# Mutations at the interface of a minibinder and a PH domain-containing protein

The target was a PH domain-containing protein from Pteriomorphia: MAASLFTKEGDGMIVKAGWIFRQKAFFRKWKKSWIVVCSGGPVRVFKNKNASRPQKSYDLKMDCIVIKTGRQCQYLLPPNGIDSSALIEIVLTGDRAIKLCANDSETARMWTSALMKAQSGKDLPTPRWERRNLNKEEVLNLEYRSCWYACCRNNQVDDF

The starting design was a helical minibinder of 73 residues: PVFSPAQEALLRRLIQPEKYDQFMAFIREKARQGASTPDDIVEATREYVIARGVDDDEIDEMLKAIRKILAAN

Backbone model:
Amino acid sequence: MAASLFTKEGDGMIVKAGWIFRQKAFFRKWKKSWIVVCSGGPVRVFKNKNASRPQKSYDLKMDCIVIKTGRQCQYLLPPNGIDSSALIEIVLTGDRAIKLCANDSETARMWTSALMKAQSGKDLPTPRWERRNLNKEEVLNLEYRSCWYACCRNNQVDDF
Amino acid sequence: PVFSPAQEALLRRLIQPEKYDQFMAFIREKARQGASTPDDIVEATREYVIARGVDDDEIDEMLKAIRKILAAN
């Protein structure tokens, strides 16, 4: 089963998937990983996009303390040739962290946006066909959720 | 001492700065308990990293690096 097809109940939708530099947990070495970010909270790390099982799984909804970007990532040095503005550090409970670096700051902002959606852990917007039997308060909530859906469409999936 | 000063310098460059002191303390404690051979140190390292949820491929890389450092005199 390809990594892009690995899903579980409660994941929500995939909001970002692609190659990104990930620093090893013990060594300071940067290595590209295929990472899949789901709106319901999961962030899954695969050796490549064709891997059938994740190498690591995280739940940003439950365990994410803060997402640091760029200059906030103190003591983290990017891979050679990449500016520190492309750094992303996800601080998790239990003294864990996910240390990432995109190819540039624009790509890093796209990843950060996706990671913030996972941290919030909100469900996907309700499809339009479900609106037809809603009361006023439900309609207002749906329009709020529709804003989230529009943001999801702006997140590109690399070679998904 | 388990590692020479040169070996410690190599390890300090390889290992995350926030992990280094704890790792070295763990290995030194294992040495006090009788760990003396390179194989003993490699197994102590394995025990340390498994407890911390390090990826299997990083474990293999780390054990190879430790063994290489120990072999280098």
């Amino acid at each position: 089963m390809a990594a892009s097809l690995f899903t579980k109940e409660g994941d929500g939708m995939i909001v970002k998937a692609g190659w990104i530099f990930r620093q090893k947990a013990f060594f300071r070495k940067w290595k590209k990983s295929w990472i899949v970010v789901c709106s319901g909270g999961p962030v899954r790390v695969f050796k490549n996009k064709n891997a059938s099982r994740p190498q690591k799984s995280y739940d940003l909804k439950m365990d994410c303390i803060v997402i640091k970007t760029g200059r906030q990532c103190q003591y983290l040095l990017p891979p050679n040739g990449i500016d520190s503005s492309a750094l992303i550090e996800i601080v998790l409970t239990g003294d864990r962290a996910i240390k990432l670096c995109a190819n540039d700051s624009e790509t890093a902002r796209m990843w950060t946006s996706a990671l913030m959606k996972a941290q919030s852990g909100k469900d996907l917007p309700t499809p339009r066909w479900e609106r037809r039997n809603l009361n006023k308060e439900e309609v207002l909530n749906l329009e709020y959720r529709s804003c989230w859906y529009a943001c999801c469409r702006n997140n590109q999936v690399d070679d998904f | 001492p388990v590692f020479s000063p040169a070996q410690e310098a190599l390890l300090r460059r390889l290992i995350q700065p926030e992990k280094y002191d704890q790792f070295m303390a763990f290995i030194r404690e294992k040495a006090r308990q009788g760990a003396s051979t390179p194989d003993d140190i490699v197994e102590a390292t394995r025990e340390y990293v498994i407890a911390r949820g390090v990826d299997d491929d990083e474990i293999d890389e780390m054990l190879k690096a430790i063994r290489k450092i120990l072999a280098a005199n």

The site centred on a target loop running from Lys24 to Arg28, which presented two aromatic side chains, Phe26 and Phe27. Nearby target strands added the positive charges of Arg22, Lys31, Lys56 and Lys99. Binder residues 14 to 17 lay along the loop, several binder helices packed around the two rings, and acidic binder residues paired with the basic surroundings.

All structures were computed rather than measured, and each effect reported here rests on a structure prediction model's assessment of the interface. Each binder mutant was made from, and compared with, the best design up to that point, called the current lead.

## 1. Leu14→Arg + Phe23→Tyr

This mutant was predicted to bind more tightly than the starting design and became the current lead. Arg14, in helix 1, kept the leucine's packing against target Phe27 and its backbone hydrogen bond with target Arg28. Tyr23, in helix 2, rested on target Phe26 as the phenylalanine had. Elsewhere, binder Glu58 lost a hydrogen bond to the backbone of target Phe27, and binder Glu61 lost its salt bridge to target Lys31. The contacts therefore did not explain the gain.

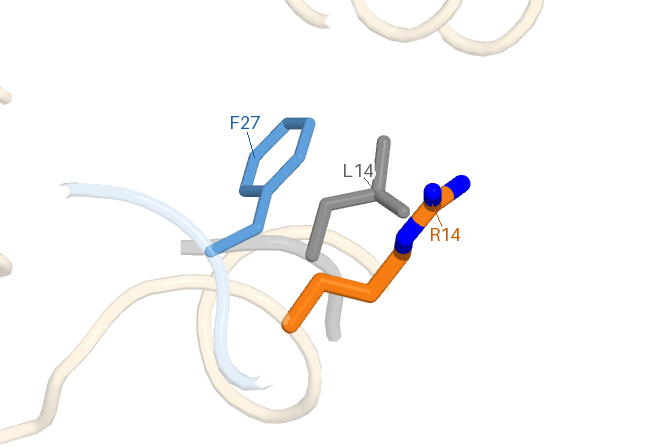
Leu14→Arg beside target Phe27, with the old side chain in gray, the new one in orange and the target's residues in blue. Here and below, any dashes link polar atoms that lie close in one sampled model; the text goes by what most predictions agree on, which may be fewer bonds.

## 2. Arg14→Ala + Asp55→Thr

The modelled interaction got weaker, and the mutant was set aside. Ala14 preserved the contacts with target Phe27 and Arg28. In the binder loop between helices 3 and 4, Asp55 had formed salt bridges with target Arg22 and Lys56, whereas neutral Thr55 only packed against the lysine. Binder Gly53 and Glu58 also lost hydrogen bonds. Removing a negative charge from this basic patch was the likelier cause, although the mutations were not tested separately.

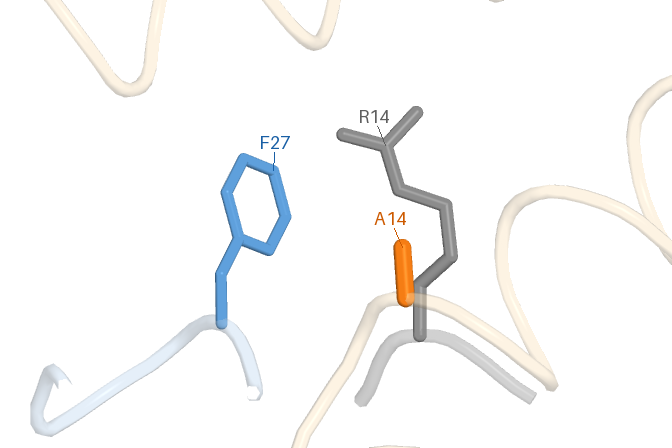
Arg14→Ala next to target Phe27.

## 3. Ile15→Tyr + Pro17→Glu

Predicted binding was far weaker, and neither mutation was kept. Ile15, in the loop after helix 1, had packed against target Phe26 and Phe27, while Pro17, at the start of helix 2, had lain against target Arg28. The mutant could not be placed reliably on the target, so its contacts were unknown. A bulky tyrosine may have crowded the rings, or losing the rigid proline may have loosened the turn.

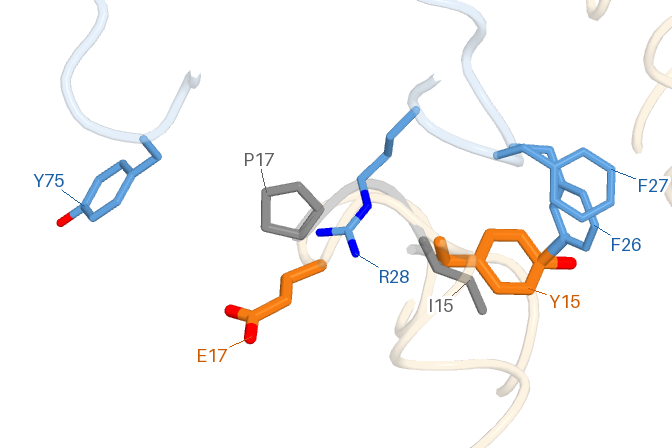
Ile15→Tyr + Pro17→Glu with target Phe26, Phe27, Arg28 and Tyr75.

## 4. Gln16→Asp

This single mutation made the modelled interaction much weaker and was rejected. From the loop between helices 1 and 2, Gln16 had hydrogen-bonded to target Gln23 and Lys99 and to the target backbone at Lys24, Phe26 and Phe27. It had also packed along target residues 26 to 28. No dependable binding arrangement emerged with aspartate. Its charge might seem suited to a basic site, but its shorter side chain lacks the amide's hydrogen-bond donor and probably could not sustain this network.

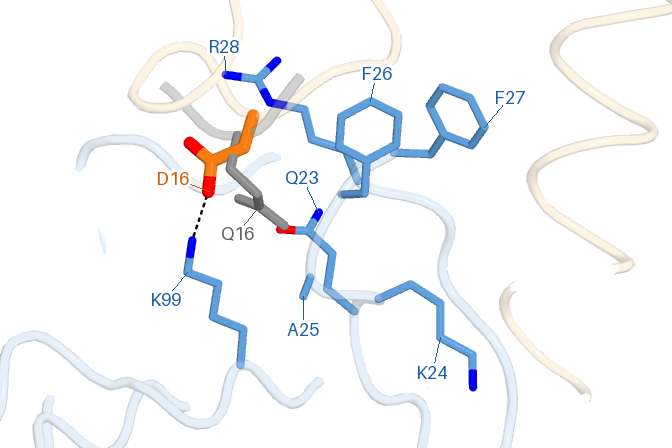
Gln16→Asp among target Gln23, Lys99 and the loop from Lys24 to Arg28.

## 5. Ile15→Trp

The mutant was predicted to bind more weakly, so Ile15 stayed. Tryptophan still packed against target Phe26 and Phe27 and kept the backbone hydrogen bond to target Arg28. Around target Phe26, however, binder Tyr23 and Val49 gave way to Arg52 and Val54, and binder Asp55 lost its salt bridge to target Arg22. The large indole apparently disturbed packing that fitted better around isoleucine.

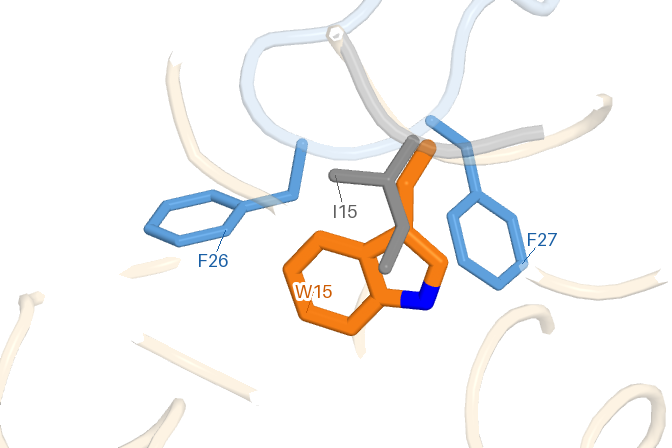
Ile15→Trp beside target Phe26 and Phe27.

## 6. Arg14→Tyr + Gln16→Phe

A large drop in predicted binding ruled this pair out. The mutant had no trustworthy position on the target, leaving it unclear whether Tyr14 could take over the packing against target Phe27. A phenylalanine side chain cannot form the hydrogen bonds that Gln16 had made with target Gln23, Lys99 and the loop backbone. That loss was a plausible cause, though Tyr14 may have contributed.

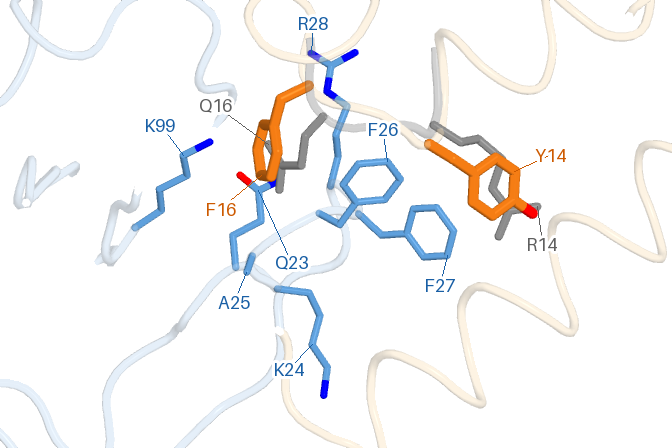
Arg14→Tyr + Gln16→Phe with target residues Gln23 to Arg28 and Lys99.

## 7. Gln16→Pro + Tyr23→Phe

The modelled interaction weakened, and the current lead was retained. Pro16 kept only the packing against target Phe26, consistent with proline having neither a polar side chain nor a backbone NH. Phe23, a return to the starting residue, made no lasting contact with the target. Binder Ile15 and Pro17 also lost their contacts with target Arg28, suggesting that the surrounding segment had shifted.

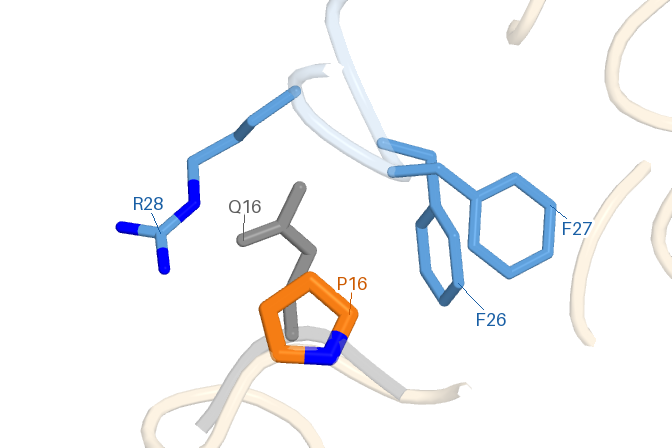
Gln16→Pro near target Phe26, Phe27 and Arg28, with the old binder superimposed on the new pose.

## 8. Glu58→Leu + Ile66→Arg

This pair was predicted to bind more weakly and was dropped. Glu58, in the loop before helix 4, had packed against target Lys24 and hydrogen-bonded to the backbone of target Ala25 and Phe26. Leucine, whose side chain cannot accept such bonds, made no stable contact. In helix 4, Ile66 had only grazed target Phe27, and Arg66 found no partner. Binder Asp55 also switched its salt bridge from target Lys56 to Lys24. Both the lost hydrogen bonds and the more positive charge near a basic site could have mattered.

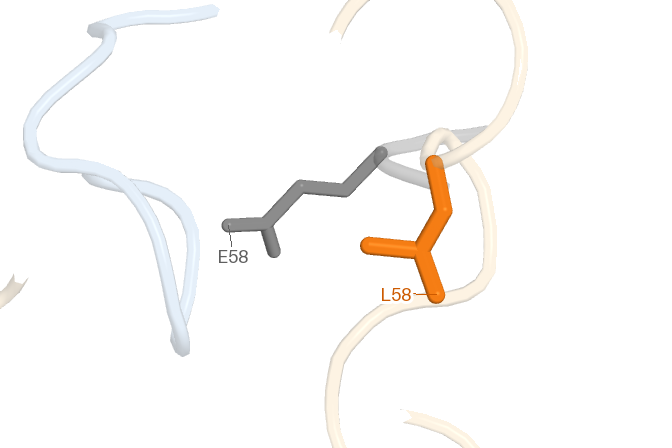
Glu58→Leu, with the old binder superimposed on the new pose and no target residue near enough to be drawn.

## 9. Arg14→Leu + Pro17→Val

Predicted binding fell, leaving the current lead unchanged. Leu14 kept the backbone hydrogen bond with target Arg28 but no longer packed against target Phe27. Val17 touched target Tyr75 in place of Arg28, and binder Arg13 lost its backbone hydrogen bond to that same arginine. A looser hold on this end of the target loop may have outweighed the new contact.

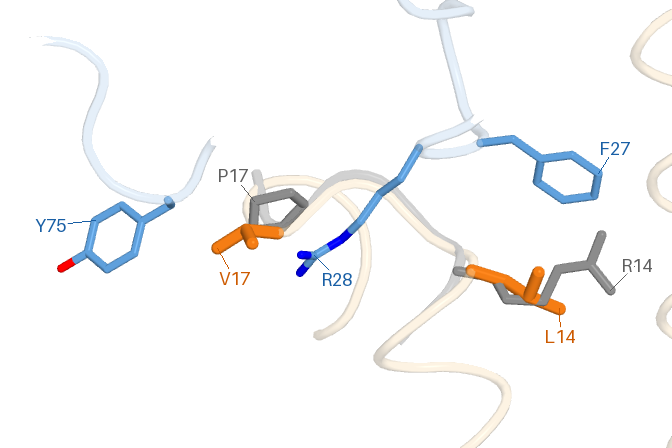
Arg14→Leu + Pro17→Val with target Phe27, Arg28 and Tyr75.

## 10. Gln16→Lys + Asp57→Gln

The modelled interaction became far weaker, and the pair was discarded. Lys16 still lay along the target loop and bonded to its backbone, but it lost the hydrogen bonds to target Gln23 and Lys99 and placed a positive charge near the latter. In the loop before helix 4, Asp57 had formed a salt bridge with target Lys31 and a hydrogen bond with target Gln55, whereas Gln57 merely brushed that glutamine. Repulsion and lost bonds at position 16 offered the likeliest explanation, without excluding an effect of Gln57.

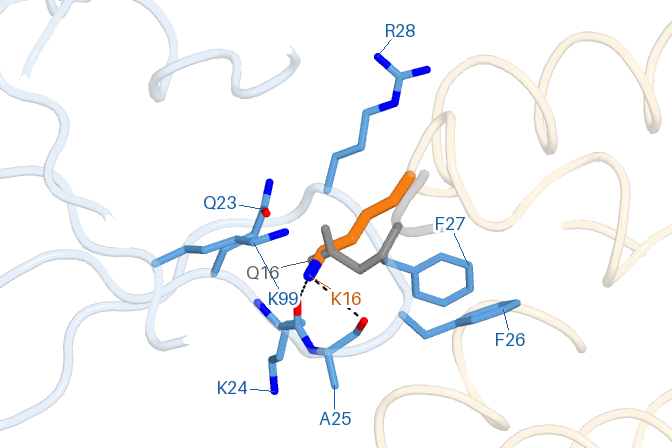
Gln16→Lys beside target Gln23, Lys99 and the loop from Lys24 to Arg28.

## 11. Arg14→Gln + Glu18→Leu

Weaker binding was predicted, and neither mutation was carried forward. Gln14 reproduced the arginine's contacts with target Phe27 and Arg28. In helix 2, Leu18 gave up the glutamate's salt bridge to target Lys99 and gained nothing in return, while binder Gly53 lost its backbone hydrogen bond to target Lys56. Losing a charge pair without a replacement may have accounted for the decline.

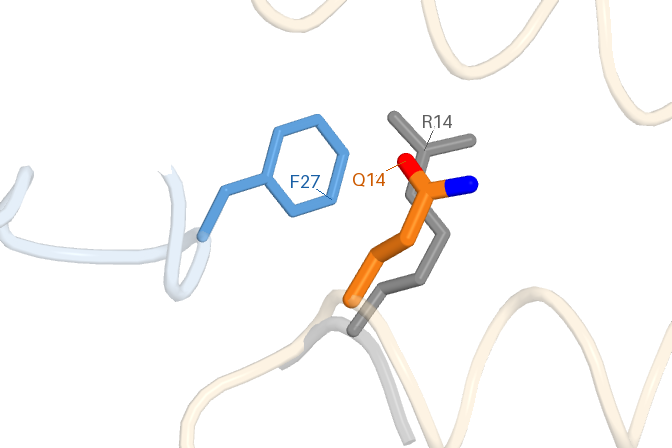
Arg14→Gln next to target Phe27.

## 12. Ser4→Thr + Gln16→Pro

This mutant was predicted to bind much more weakly and was not kept. Ser4, near the binder's N terminus, had made no regular contact with the target, and the mutant gave no reliable complex to inspect. Proline's inability to replace the hydrogen bonds of Gln16 was the more probable cause. The contacts did not reveal why the drop exceeded that of mutant 7, which also carried Pro16.

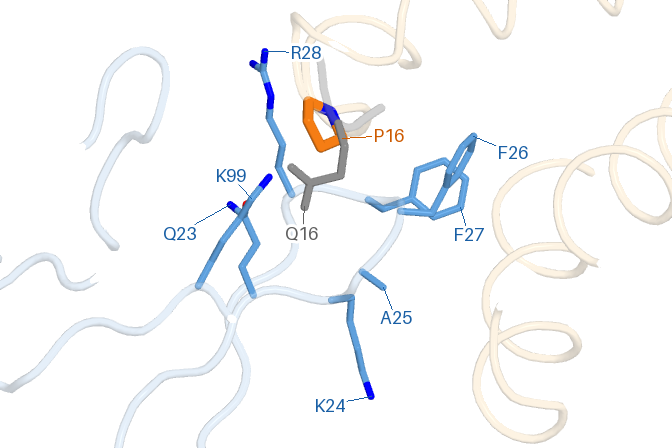
Gln16→Pro with target residues Gln23 to Arg28 and Lys99.

## 13. Asp57→Ile

The modelled interaction got stronger, and this mutant became the current lead. Ile57 exchanged the aspartate's salt bridge to target Lys31 and hydrogen bond to target Gln55 for packing against target Arg22 and Gln55. Nearby, binder Val54 gained contact with target Ala25 and Phe26, and binder Asp55 gained a hydrogen bond to target Tyr58 while losing its salt bridge to target Arg22. Binder Gly53 and Glu58 also gave up hydrogen bonds. Long polar side chains offer nonpolar surface along their stems, and isoleucine seemingly used that surface to reseat the binder loop.

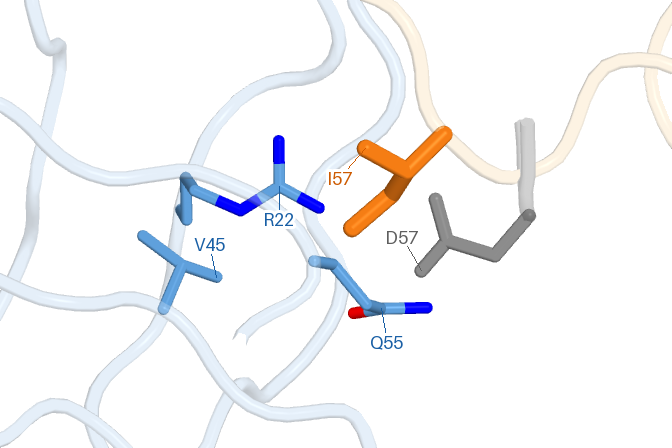
Asp57→Ile near target Arg22, Val45 and Gln55, with the old binder superimposed on the new pose.

## 14. Glu18→Lys + Lys19→Leu

The pair was predicted to bind more tightly, and both mutations entered the current lead. Glu18 had by now only marginal contact with target Lys99, whereas Lys18 formed a salt bridge with target Asp95. Its helix 2 neighbour, Leu19, packed against target Phe26 as the lysine had, but with a wholly nonpolar side chain. Binder Arg52 also paired with target Asp95, and binder Asp56 engaged target Ala25 and Phe26, although binder Arg12 and Ile15 lost backbone hydrogen bonds to target Arg28. The gain could have come from the new charge pairs, better burial of the ring, or both.

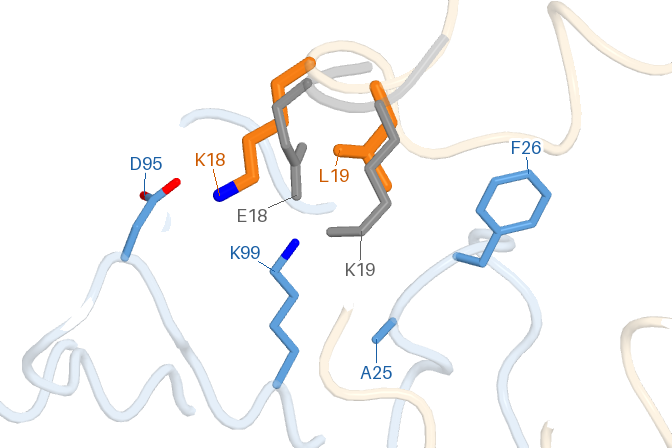
Glu18→Lys + Lys19→Leu with target Ala25, Phe26, Asp95 and Lys99.

## 15. Gln16→Tyr + Asp55→Phe

Predicted binding dropped sharply, and the current lead stood. No credible placement was found for the mutant. Tyrosine probably fitted poorly where Gln16 had bonded to the target loop, and phenylalanine could supply neither the salt bridge of Asp55 to target Lys56 nor its hydrogen bond to target Tyr58. The two effects could not be separated.

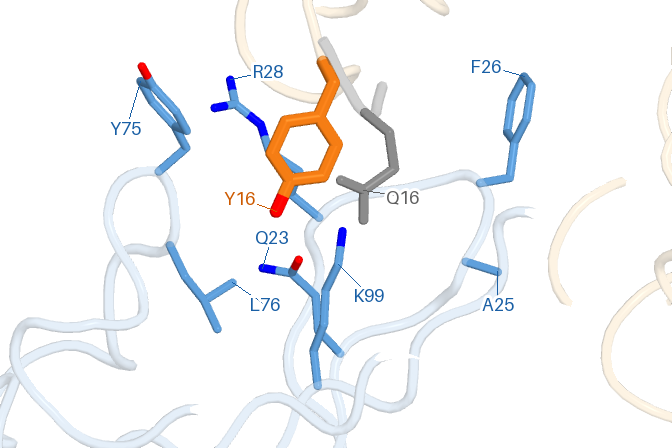
Gln16→Tyr near target residues including Gln23, Phe26, Arg28 and Lys99, with the mutant superimposed on the earlier design's pose.

## 16. Gln16→Pro + Lys18→Glu

The modelled interaction was far weaker, and the mutant was rejected. Its position on the target was too uncertain for contacts to be assigned. Proline again removed the hydrogen-bonding groups of Gln16, while Glu18 reversed the charge that had paired with target Asp95. Both changes may have contributed.

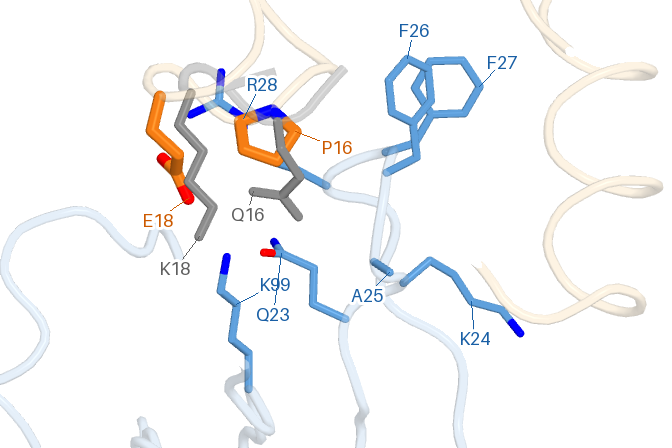
Gln16→Pro + Lys18→Glu with target residues Gln23 to Arg28 and Lys99.

## The final design

Mutant 14 was the best design overall and was predicted to bind far more tightly than the start. It carried Leu14→Arg + Glu18→Lys + Lys19→Leu + Phe23→Tyr + Asp57→Ile.

Its sequence was: PVFSPAQEALLRRRIQPKLYDQYMAFIREKARQGASTPDDIVEATREYVIARGVDDIEIDEMLKAIRKILAAN

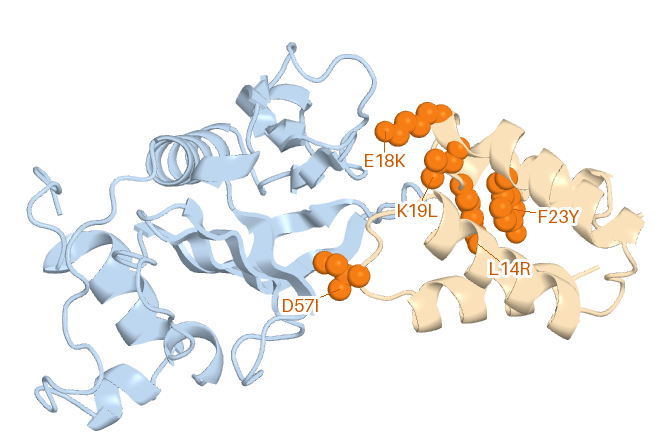
The whole final complex, with the target in pale blue, the binder in pale orange and the side chains that differ from the start as orange spheres.

## What this target wants from a binder

Most clearly, the predictions favored glutamine at binder position 16, where it bonded to the target loop's backbone and to target Gln23 and Lys99. Every mutant with Asp, Phe, Pro, Lys or Tyr there was predicted to bind more weakly, usually by a large margin, although only Asp was tested alone.

They also favored a close-fitting nonpolar enclosure for target Phe26 and Phe27. In the final model, binder Ile15 and Met62 touched both rings. Binder Leu19, Tyr23, Tyr48, Val49 and Val54 surrounded the first, and binder Arg14, Ala65 and Ile66 the second. Binder Pro17 and the backbone of residues 13 and 14 held target Arg28.

Around this core, the preferred chemistry depended on the local partner. Acidic binder residues at 55, 56, 58 and 61 met target Arg22, Lys24, Lys31 and Lys56, while basic ones at 18 and 52 met target Asp95. Binder position 57 did better with isoleucine than with aspartate, and in the final model it packed against target Val45, Gln55 and Lys56.

The predictions argued against replacing binder Gln16 or putting a large aromatic residue at position 15. On the less direct evidence of paired mutations, they also disfavored removing binder Pro17, neutralizing binder Asp55 or Glu58, and leaving position 18 without a charged partner.